# Minibinder changes against a DUF222 domain-containing protein

The target is a DUF222 domain-containing protein from Actinomycetota: MTLAADRELGTREFAMEDISTGVHASGFGQVGDGRSFSFHIERQQLVIEVYRPRLSGPVPVEDDVVAMATRKLTDIDLSDERSLSATVRDAVADAQRVSRATR

The starting design is an 85-residue, three-helix minibinder: NEKELKEMLKEVLSINARYAKVKEEEDSDDEDTLKELIKLLEQMEKELKKAAKEFKGHSKYFGDVKFAKFRTEKEIKKLEKKLNQ

Co-folded model of the target and the binder:
């Protein structure tokens, strides 16, 4: 039985909710633990931001960012949705905590 | 047109802060509060639609605007459902 309980466990997994390929690649989704993430291209790098679970408003602000990752574009086919998705998934898993709370 | 983009972001962030303040300080089960939150989100949606047109070609800003639009639309539907119950 693929009941709601099984589906609910699956929906708490990594999920890409929006993805745009190309030289201006960007997107967003869910990490799978309550946090959301977004990614974009900046200064020839793929930049991933992971946000705290309960944003105070619909627009994430700097204080909402709890982890970040970057990836060099030289090894990414930005035109291939599957390649971009896989890179983002790996980057989200490796994202490093922003060192605000550890002081 | 960098200046126009910055002014649009300022307006978006201003609405975002007003929304957050109302949500934190008021009872979200109150009908007048729900109407105020929805009004703020509708203003946000209008500003984000304008921003999306201007941010094409700016990967960072376009991505951020898309994410905010998605969240804003989702929240409006959630609050409207709550208001109508």
């Amino acid at each position: 039985m693929t009941l709601a309980a099984d589906r609910e466990l699956g929906t708490r997994e990594f999920a890409m909710e929006d993805i745009s390929t190309g030289v201006h690649a960007s997107g967003f989704g869910q990490v799978g633990d309550g946090r959301s993430f977004s990614f974009h291209i900046e200064r020839q790098q793929l930049v991933i931001e992971v946000y705290r679970p309960r944003l105070s408003g619909p627009v994430p602000v700097e204080d909402d960012v709890v982890a970040m990752a970057t990836r060099k574009l030289t090894d990414i086919d930005l035109s291939d949705e599957r390649s971009l998705s896989a890179t983002v998934r790996d980057a989200v898993a490796d994202a490093q905590r922003v060192s605000r709370a550890t002081r | 047109n960098e200046k126009e983009l910055k002014e649009m972001l300022k307006e978006v962030l201003s609405i975002n802060a007003r929304y957050a303040k109302v949500k934190e300080e008021e009872d979200s089960d109150d009908e007048d509060t729900l109407k105020e939150l929805i009004k703020l989100l509708e203003q946000m949606e209008k500003e984000l639609k304008k921003a999306a047109k201007e941010f094409k070609g700016h990967s960072k800003y376009f991505g951020d605007v898309k994410f905010a639009k998605f969240r804003t639309e989702k929240e409006i539907k959630k609050l409207e459902k709550k208001l109508n119950q």

The target site combines a strand surface, including E17, D18, S26, F28, H40 and Y51, with a largely nonpolar loop from L55 to V61. Binder helix 3 lies across the strands and reaches the loop, which helices 1 and 2 also touch. Every complex here is a model, and every binding outcome is a prediction drawn from those models. Each mutant is compared with the working design, the best so far.

## V12W, F67M and F70W

Binder V12 grazes target V59. On helix 3, F67 rests against target F28, Y51 and P60, and F70 against E17 and F28. Predicted affinity decreases, and the start is retained. W12 gains contact with target V59, while M67 and W70 keep their predecessors' partners, so the contacts do not explain the decline.

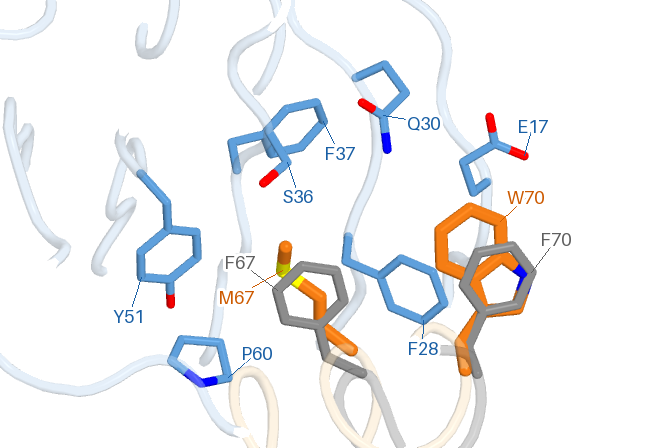
F67M and F70W near target E17, F28, Y51 and P60, with old side chains gray, new ones orange and target residues blue. Only one of the repeated predictions is pictured each time, with dashes for its possible hydrogen bonds; the description keeps to bonds found in a majority of the models.

## N16T, K60S and F70K

Binder N16, in helix 1, touches target G57 and hydrogen-bonds to the V59 backbone. K60 leans on target H40, and F70 on E17 and F28. Predicted binding is weaker, so the changes are dropped. S60 bonds to the target I41 backbone and K70 forms a salt bridge with E17, but the shorter T16 loses its bond to the loop. That loss may outweigh the gains, though no change is isolated.

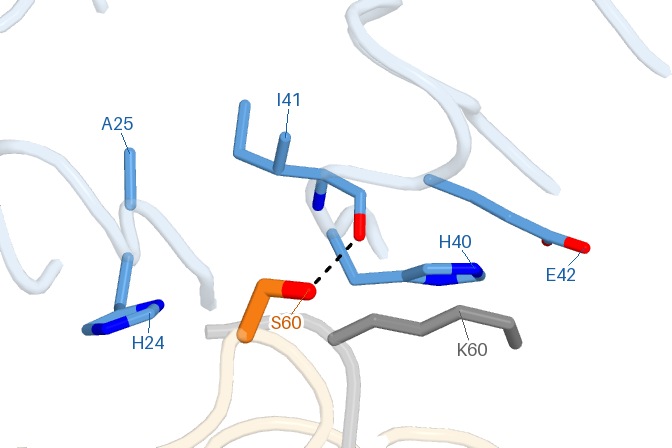
K60S near target H24, H40 and I41, with the old binder laid onto the new pose.

## F62A and R71A

Both positions are in helix 3: F62 skims target S26, while R71 lies along L55 and P58 and bonds to the P58 backbone. The pair is computed to be unfavorable and is set aside. A62 has no steady target contact, and A71 only touches P58. Either truncation could be responsible.

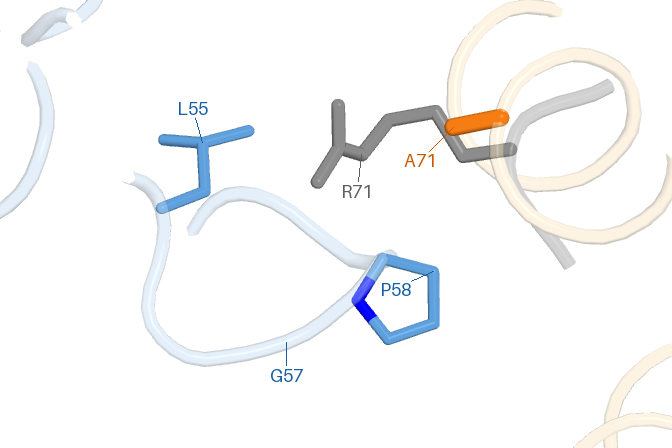
R71A beside target L55, G57 and P58.

## K66R

Binder K66, in helix 3, forms a salt bridge with target D18 and hydrogen-bonds to S20 and S26. Predicted affinity increases, and this mutant becomes the working design. Arginine keeps the salt bridge and the S26 bond, exchanging S20 for the S26 backbone. Its broad, hydrogen-bonding tip may suit this polar patch. Binder D64 also ceases to crowd the like-charged target E49, which could help.

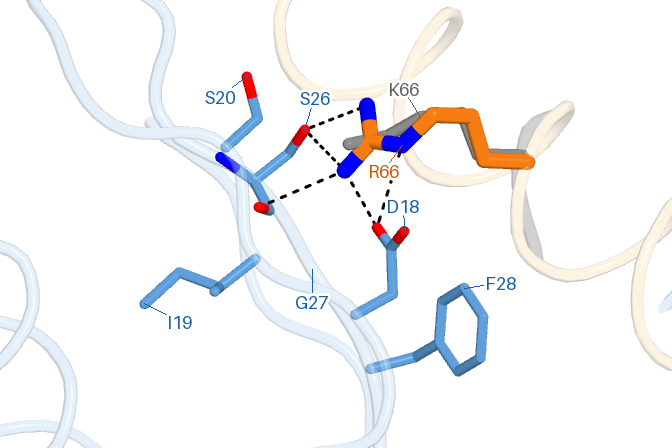
K66R beside target D18, S20 and S26.

## K60A and F70L

Binder K60 contacts target H40, and F70 spans E17 and F28. The mutant is far inferior by the score and is discarded. A60 makes only glancing contacts, L70 keeps target F28 but loses E17, and binder S59 loses backbone bonds to target H24 and A25. Helix 3 plausibly suffers from a looser hold at both ends of the strand surface.

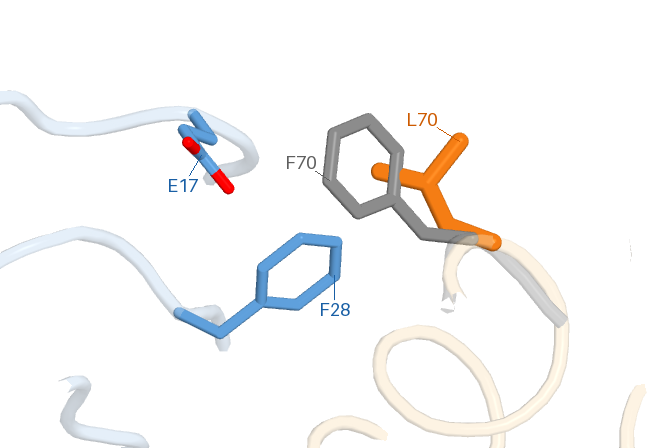
F70L beside target E17 and F28.

## E47I and R66K

Binder E47, in helix 2, has no steady target contact, while R66 engages target D18 and S26. Predicted affinity is essentially unchanged, and the working design keeps E47 and R66. I47 also stays off the target, and K66 restores the S20 bond while holding D18. Arginine's advantage therefore looks modest or dependent on context.

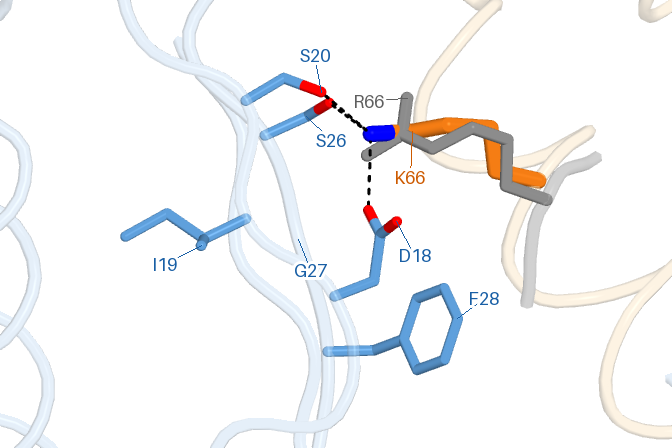
R66K beside target D18, S20 and S26.

## Y19S, R66M and R71T

Binder Y19, in helix 1, covers target G57 and P58. R66 pairs with target D18, and R71 contacts L55 and the loop backbone. Predicted binding is much weaker, and none of the changes is kept. S19 leaves the target, neutral M66 cannot form the salt bridge, and T71 retains only P58. The pose shifts and binder N16 loses target V59, suggesting that too many anchors go at once.

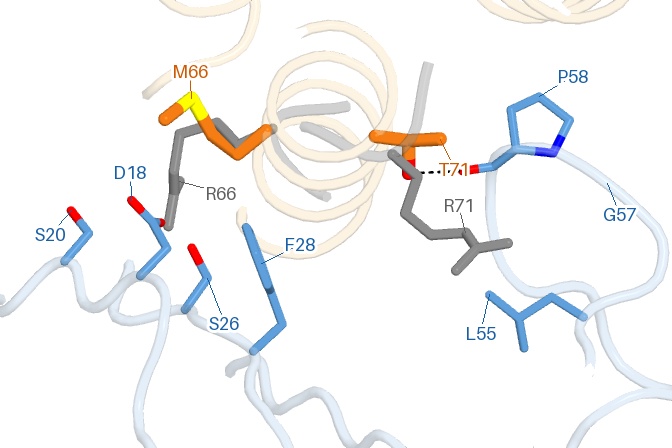
R66M and R71T with target D18, S26, L55 and P58.

## G63V and R66K

Binder G63, in helix 3, lies just within reach of target S26, and R66 binds D18 and S26. This mutant is superior by the score and becomes the working design. V63 sits against target S26 and G27, and K66 engages D18, S20 and S26. Since R66K is about neutral alongside E47I, valine is the likelier contributor, perhaps filling space that glycine leaves empty.

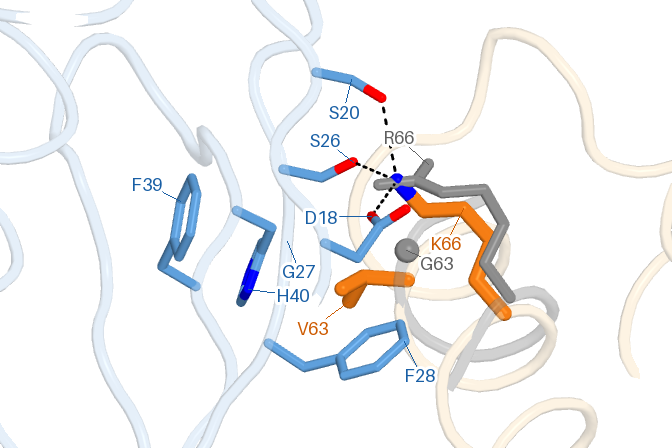
G63V and R66K with target D18, S20, S26 and G27.

## L41I

Binder L41 reaches from helix 2 to target P58. Predicted affinity decreases, so leucine stays. I41 makes no steady target contact, and binder Y19 loses target G57. Isoleucine branches closer to the backbone, which may both compromise its reach and disturb the neighboring helix.

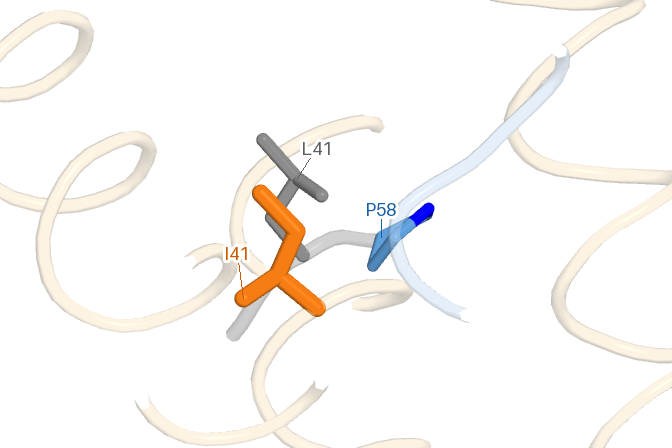
L41I beside target P58.

## Y19T, S59L and R71W

Binder Y19 and R71 both contact the target loop around P58, while S59, in helix 3, bonds to the target A25 and I41 backbones. The combination is computed to be strongly unfavorable and is dropped. T19 and W71 have no steady target contact. L59 touches target H24, H40 and I41 but loses serine's bonds. The added nonpolar contact apparently cannot offset these losses.

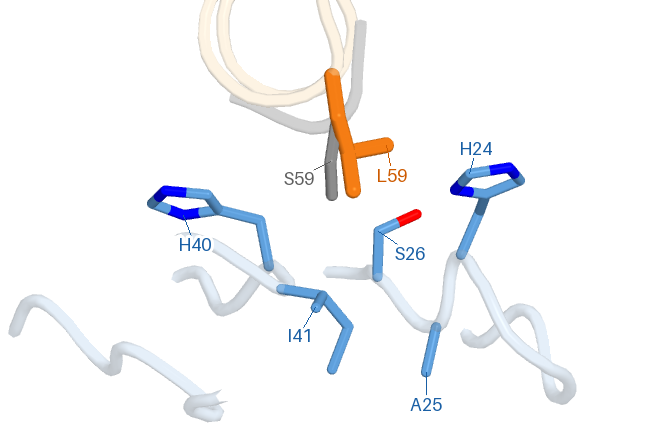
S59L among target H24, A25, H40 and I41.

## M44V, K60Y and T72F

Binder M44, in helix 2, touches target V59. K60 contacts target H40 and now pairs with E49, while T72 brushes P58. The mutant is far inferior by the score, and the working design stands. Its position on the target cannot be modeled reliably, so new contacts are unknown. Losing lysine's charge or adding bulky rings could matter, but both ideas are speculative.

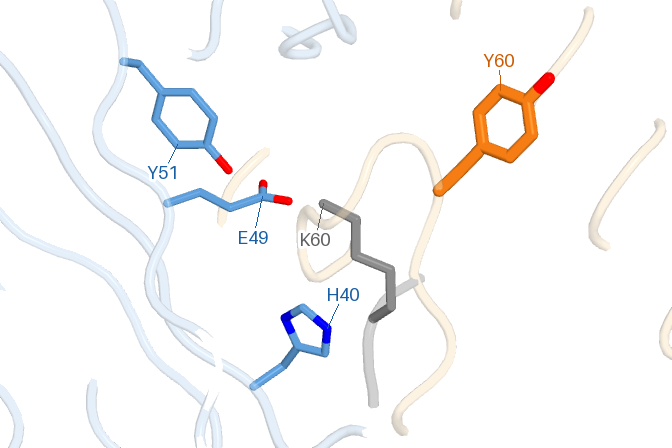
K60Y near target H40, E49 and Y51, with the mutant laid onto the earlier design's pose.

## F67E and F70M

Binder F67 nestles among target F28, S36, Y51 and P60, and F70 meets E17 and F28. Predicted affinity decreases sharply, and both changes are discarded. Each new side chain retains only target F28. A charged glutamate in this largely nonpolar pocket is a likely liability, although M70's loss of target E17 may contribute.

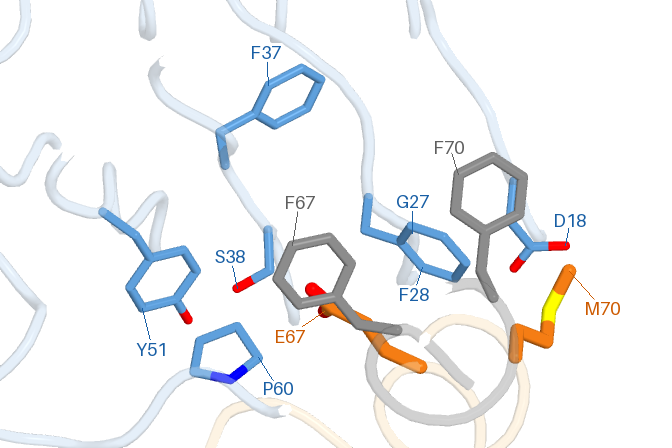
F67E and F70M with target F28, Y51 and P60.

## A20G, K23N and A68I

In helix 1, A20 touches target S56 and K23 has no steady partner; in helix 3, A68 meets target V59. Predicted binding is far weaker, so the mutant is set aside. G20 only skims target S56, N23 remains free, and I68 adds P58. Glycine may destabilize helix 1, or isoleucine may crowd the loop; the contacts do not settle it.

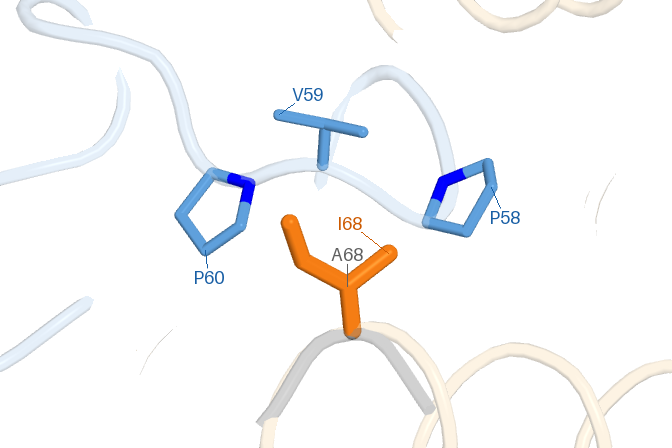
A68I beside target P58, V59 and P60.

## E26G, Y61E and F62M

Binder E26, in a loop, and Y61, in helix 3, make no steady target contact, and F62 grazes target S26. The score is about level, and the working design is retained. None of the replacements engages the target. These peripheral positions appear to tolerate this set, despite a few lost contacts elsewhere.

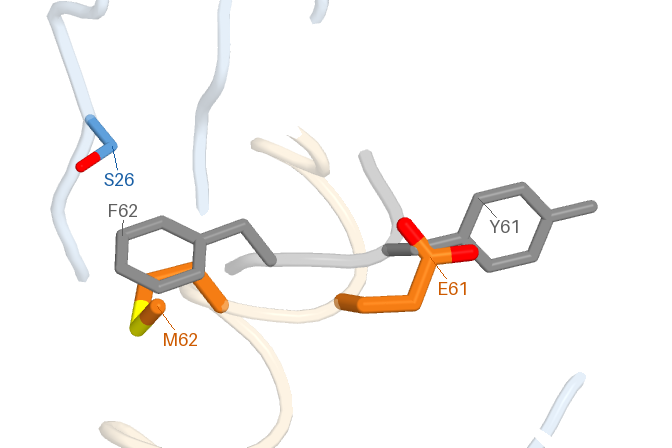
Y61E and F62M with target S26.

## L13Q and F62I

Binder L13, in helix 1, lightly touches target V59, as F62 does S26. The pair is computed to be unfavorable and is not kept. Q13 brushes target V61, and I62 has no steady contact. Because M62 loses that same contact in a neutral mutant, the cause may instead be polar glutamine or branched isoleucine unsettling the binder's helices.

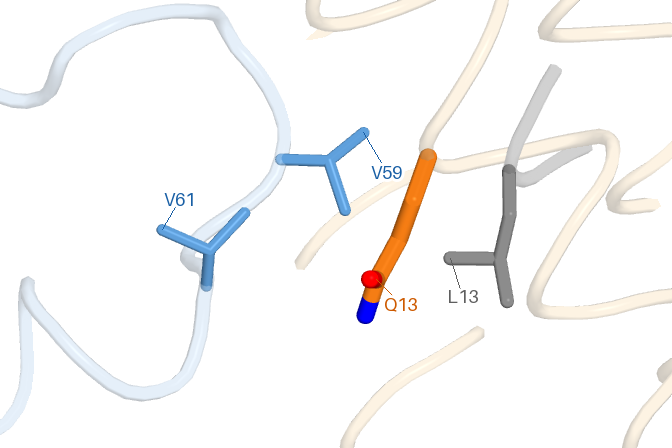
L13Q near target V59 and V61.

## R71S

Binder R71 runs along target L55 and P58 and bonds to the P58 backbone. Predicted affinity holds roughly steady, and arginine stays. S71 keeps only a contact with target P58. The extra arginine contacts thus seem dispensable here, which cautions against blaming their loss for the earlier mutants involving position 71.

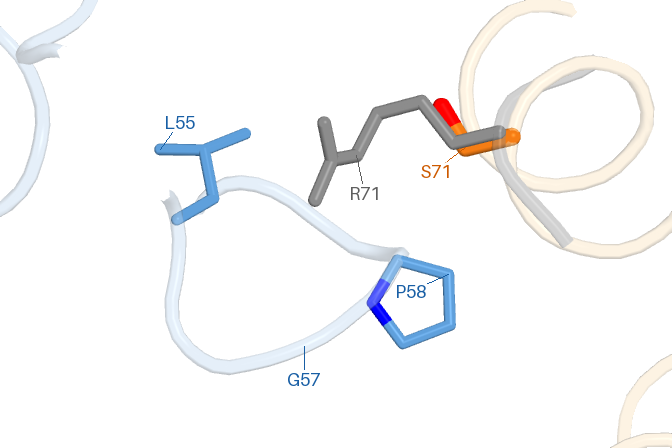
R71S beside target L55, G57 and P58.

## F67L, A68G and F70H

Binder F67 occupies the pocket at target F28, S36, Y51 and P60, A68 touches V59, and F70 meets E17 and F28. Predicted affinity increases greatly, and all three changes enter the working design. L67 keeps target F28, Y51 and P60, G68 only grazes the loop, and H70 hydrogen-bonds to E17 while staying against F28. Binder I15 gains target V59 and D64 gains P60, while A20 and L41 lose their contacts. Smaller side chains may let the binder settle differently, with histidine suiting its mixed acidic and aromatic surroundings, but no change can be credited alone.

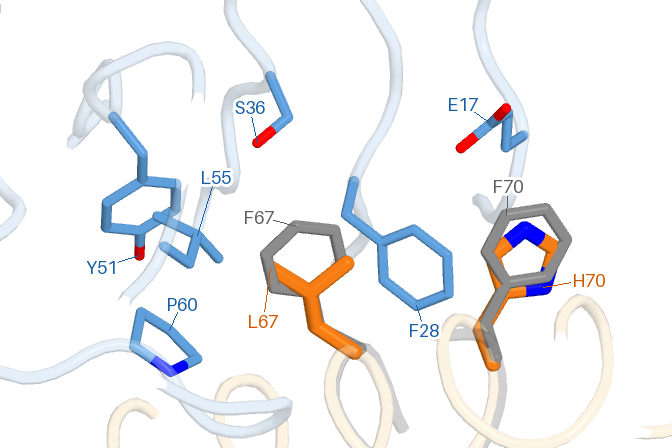
F67L and F70H with target E17, F28, Y51 and P60.

## L37M and K69L

Neither binder L37, in helix 2, nor K69, in helix 3, contacts the target steadily. Predicted binding is much weaker, and the changes are dropped. The replacements also stay off the target, but the new I15 and D64 contacts vanish while earlier ones at binder A20, L41 and M44 return. An indirect effect on how the helices sit is plausible, though unproven.

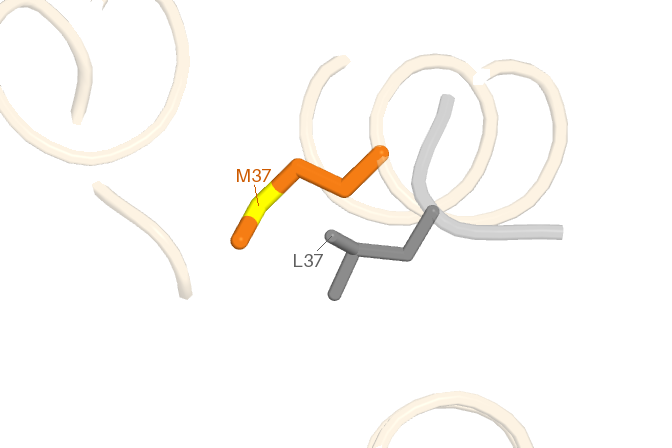
L37M, with the old binder laid onto the new pose and no target residue close enough to be drawn.

## The final design

The best design carries G63V, F67L, A68G and F70H, with position 66 back at lysine: NEKELKEMLKEVLSINARYAKVKEEEDSDDEDTLKELIKLLEQMEKELKKAAKEFKGHSKYFVDVKLGKHRTEKEIKKLEKKLNQ

Its predicted binding is far stronger than that of the start, and its interface is modeled with confidence.

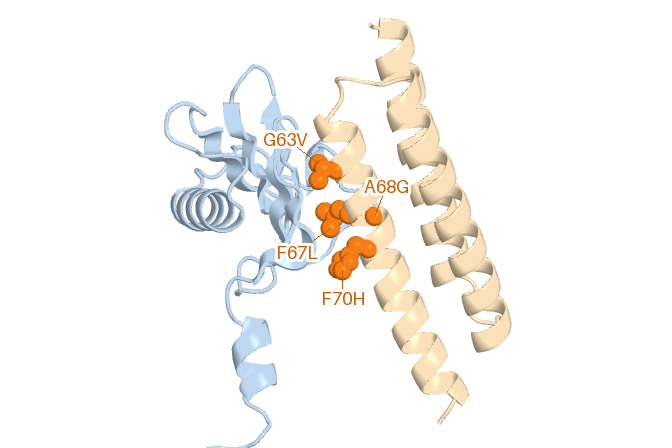
The final complex, target pale blue and binder pale orange, with side chains that differ from the start as orange spheres.

## What this target wants

On the strands, the predictions favor a binder helix 3 with a compact nonpolar residue at 63 over target S26 and G27, and lysine or arginine at 66 for target D18. Position 67 suits a hydrophobic side chain among target F28, Y51 and P60. The best combination has leucine there, glycine at 68, and histidine at 70 to bond with target E17 while touching F28. Binder K60 and K74 complement target E49 and E17.

At the target loop, the favored design keeps binder N16 bonded to the V59 backbone, V12 and I15 against V59, and Y19 against P58. Position 71 accepts serine as well as arginine.

The predictions disfavor isoleucine at binder position 41. With less certainty, because the changes come in groups, they also argue against a negative charge at 67, a neutral residue at 60 or 66, a small one at 19, and added bulk at 59 or 68. Positions away from the target deserve care too, since changing binder L37 and K69 together carries a large predicted cost.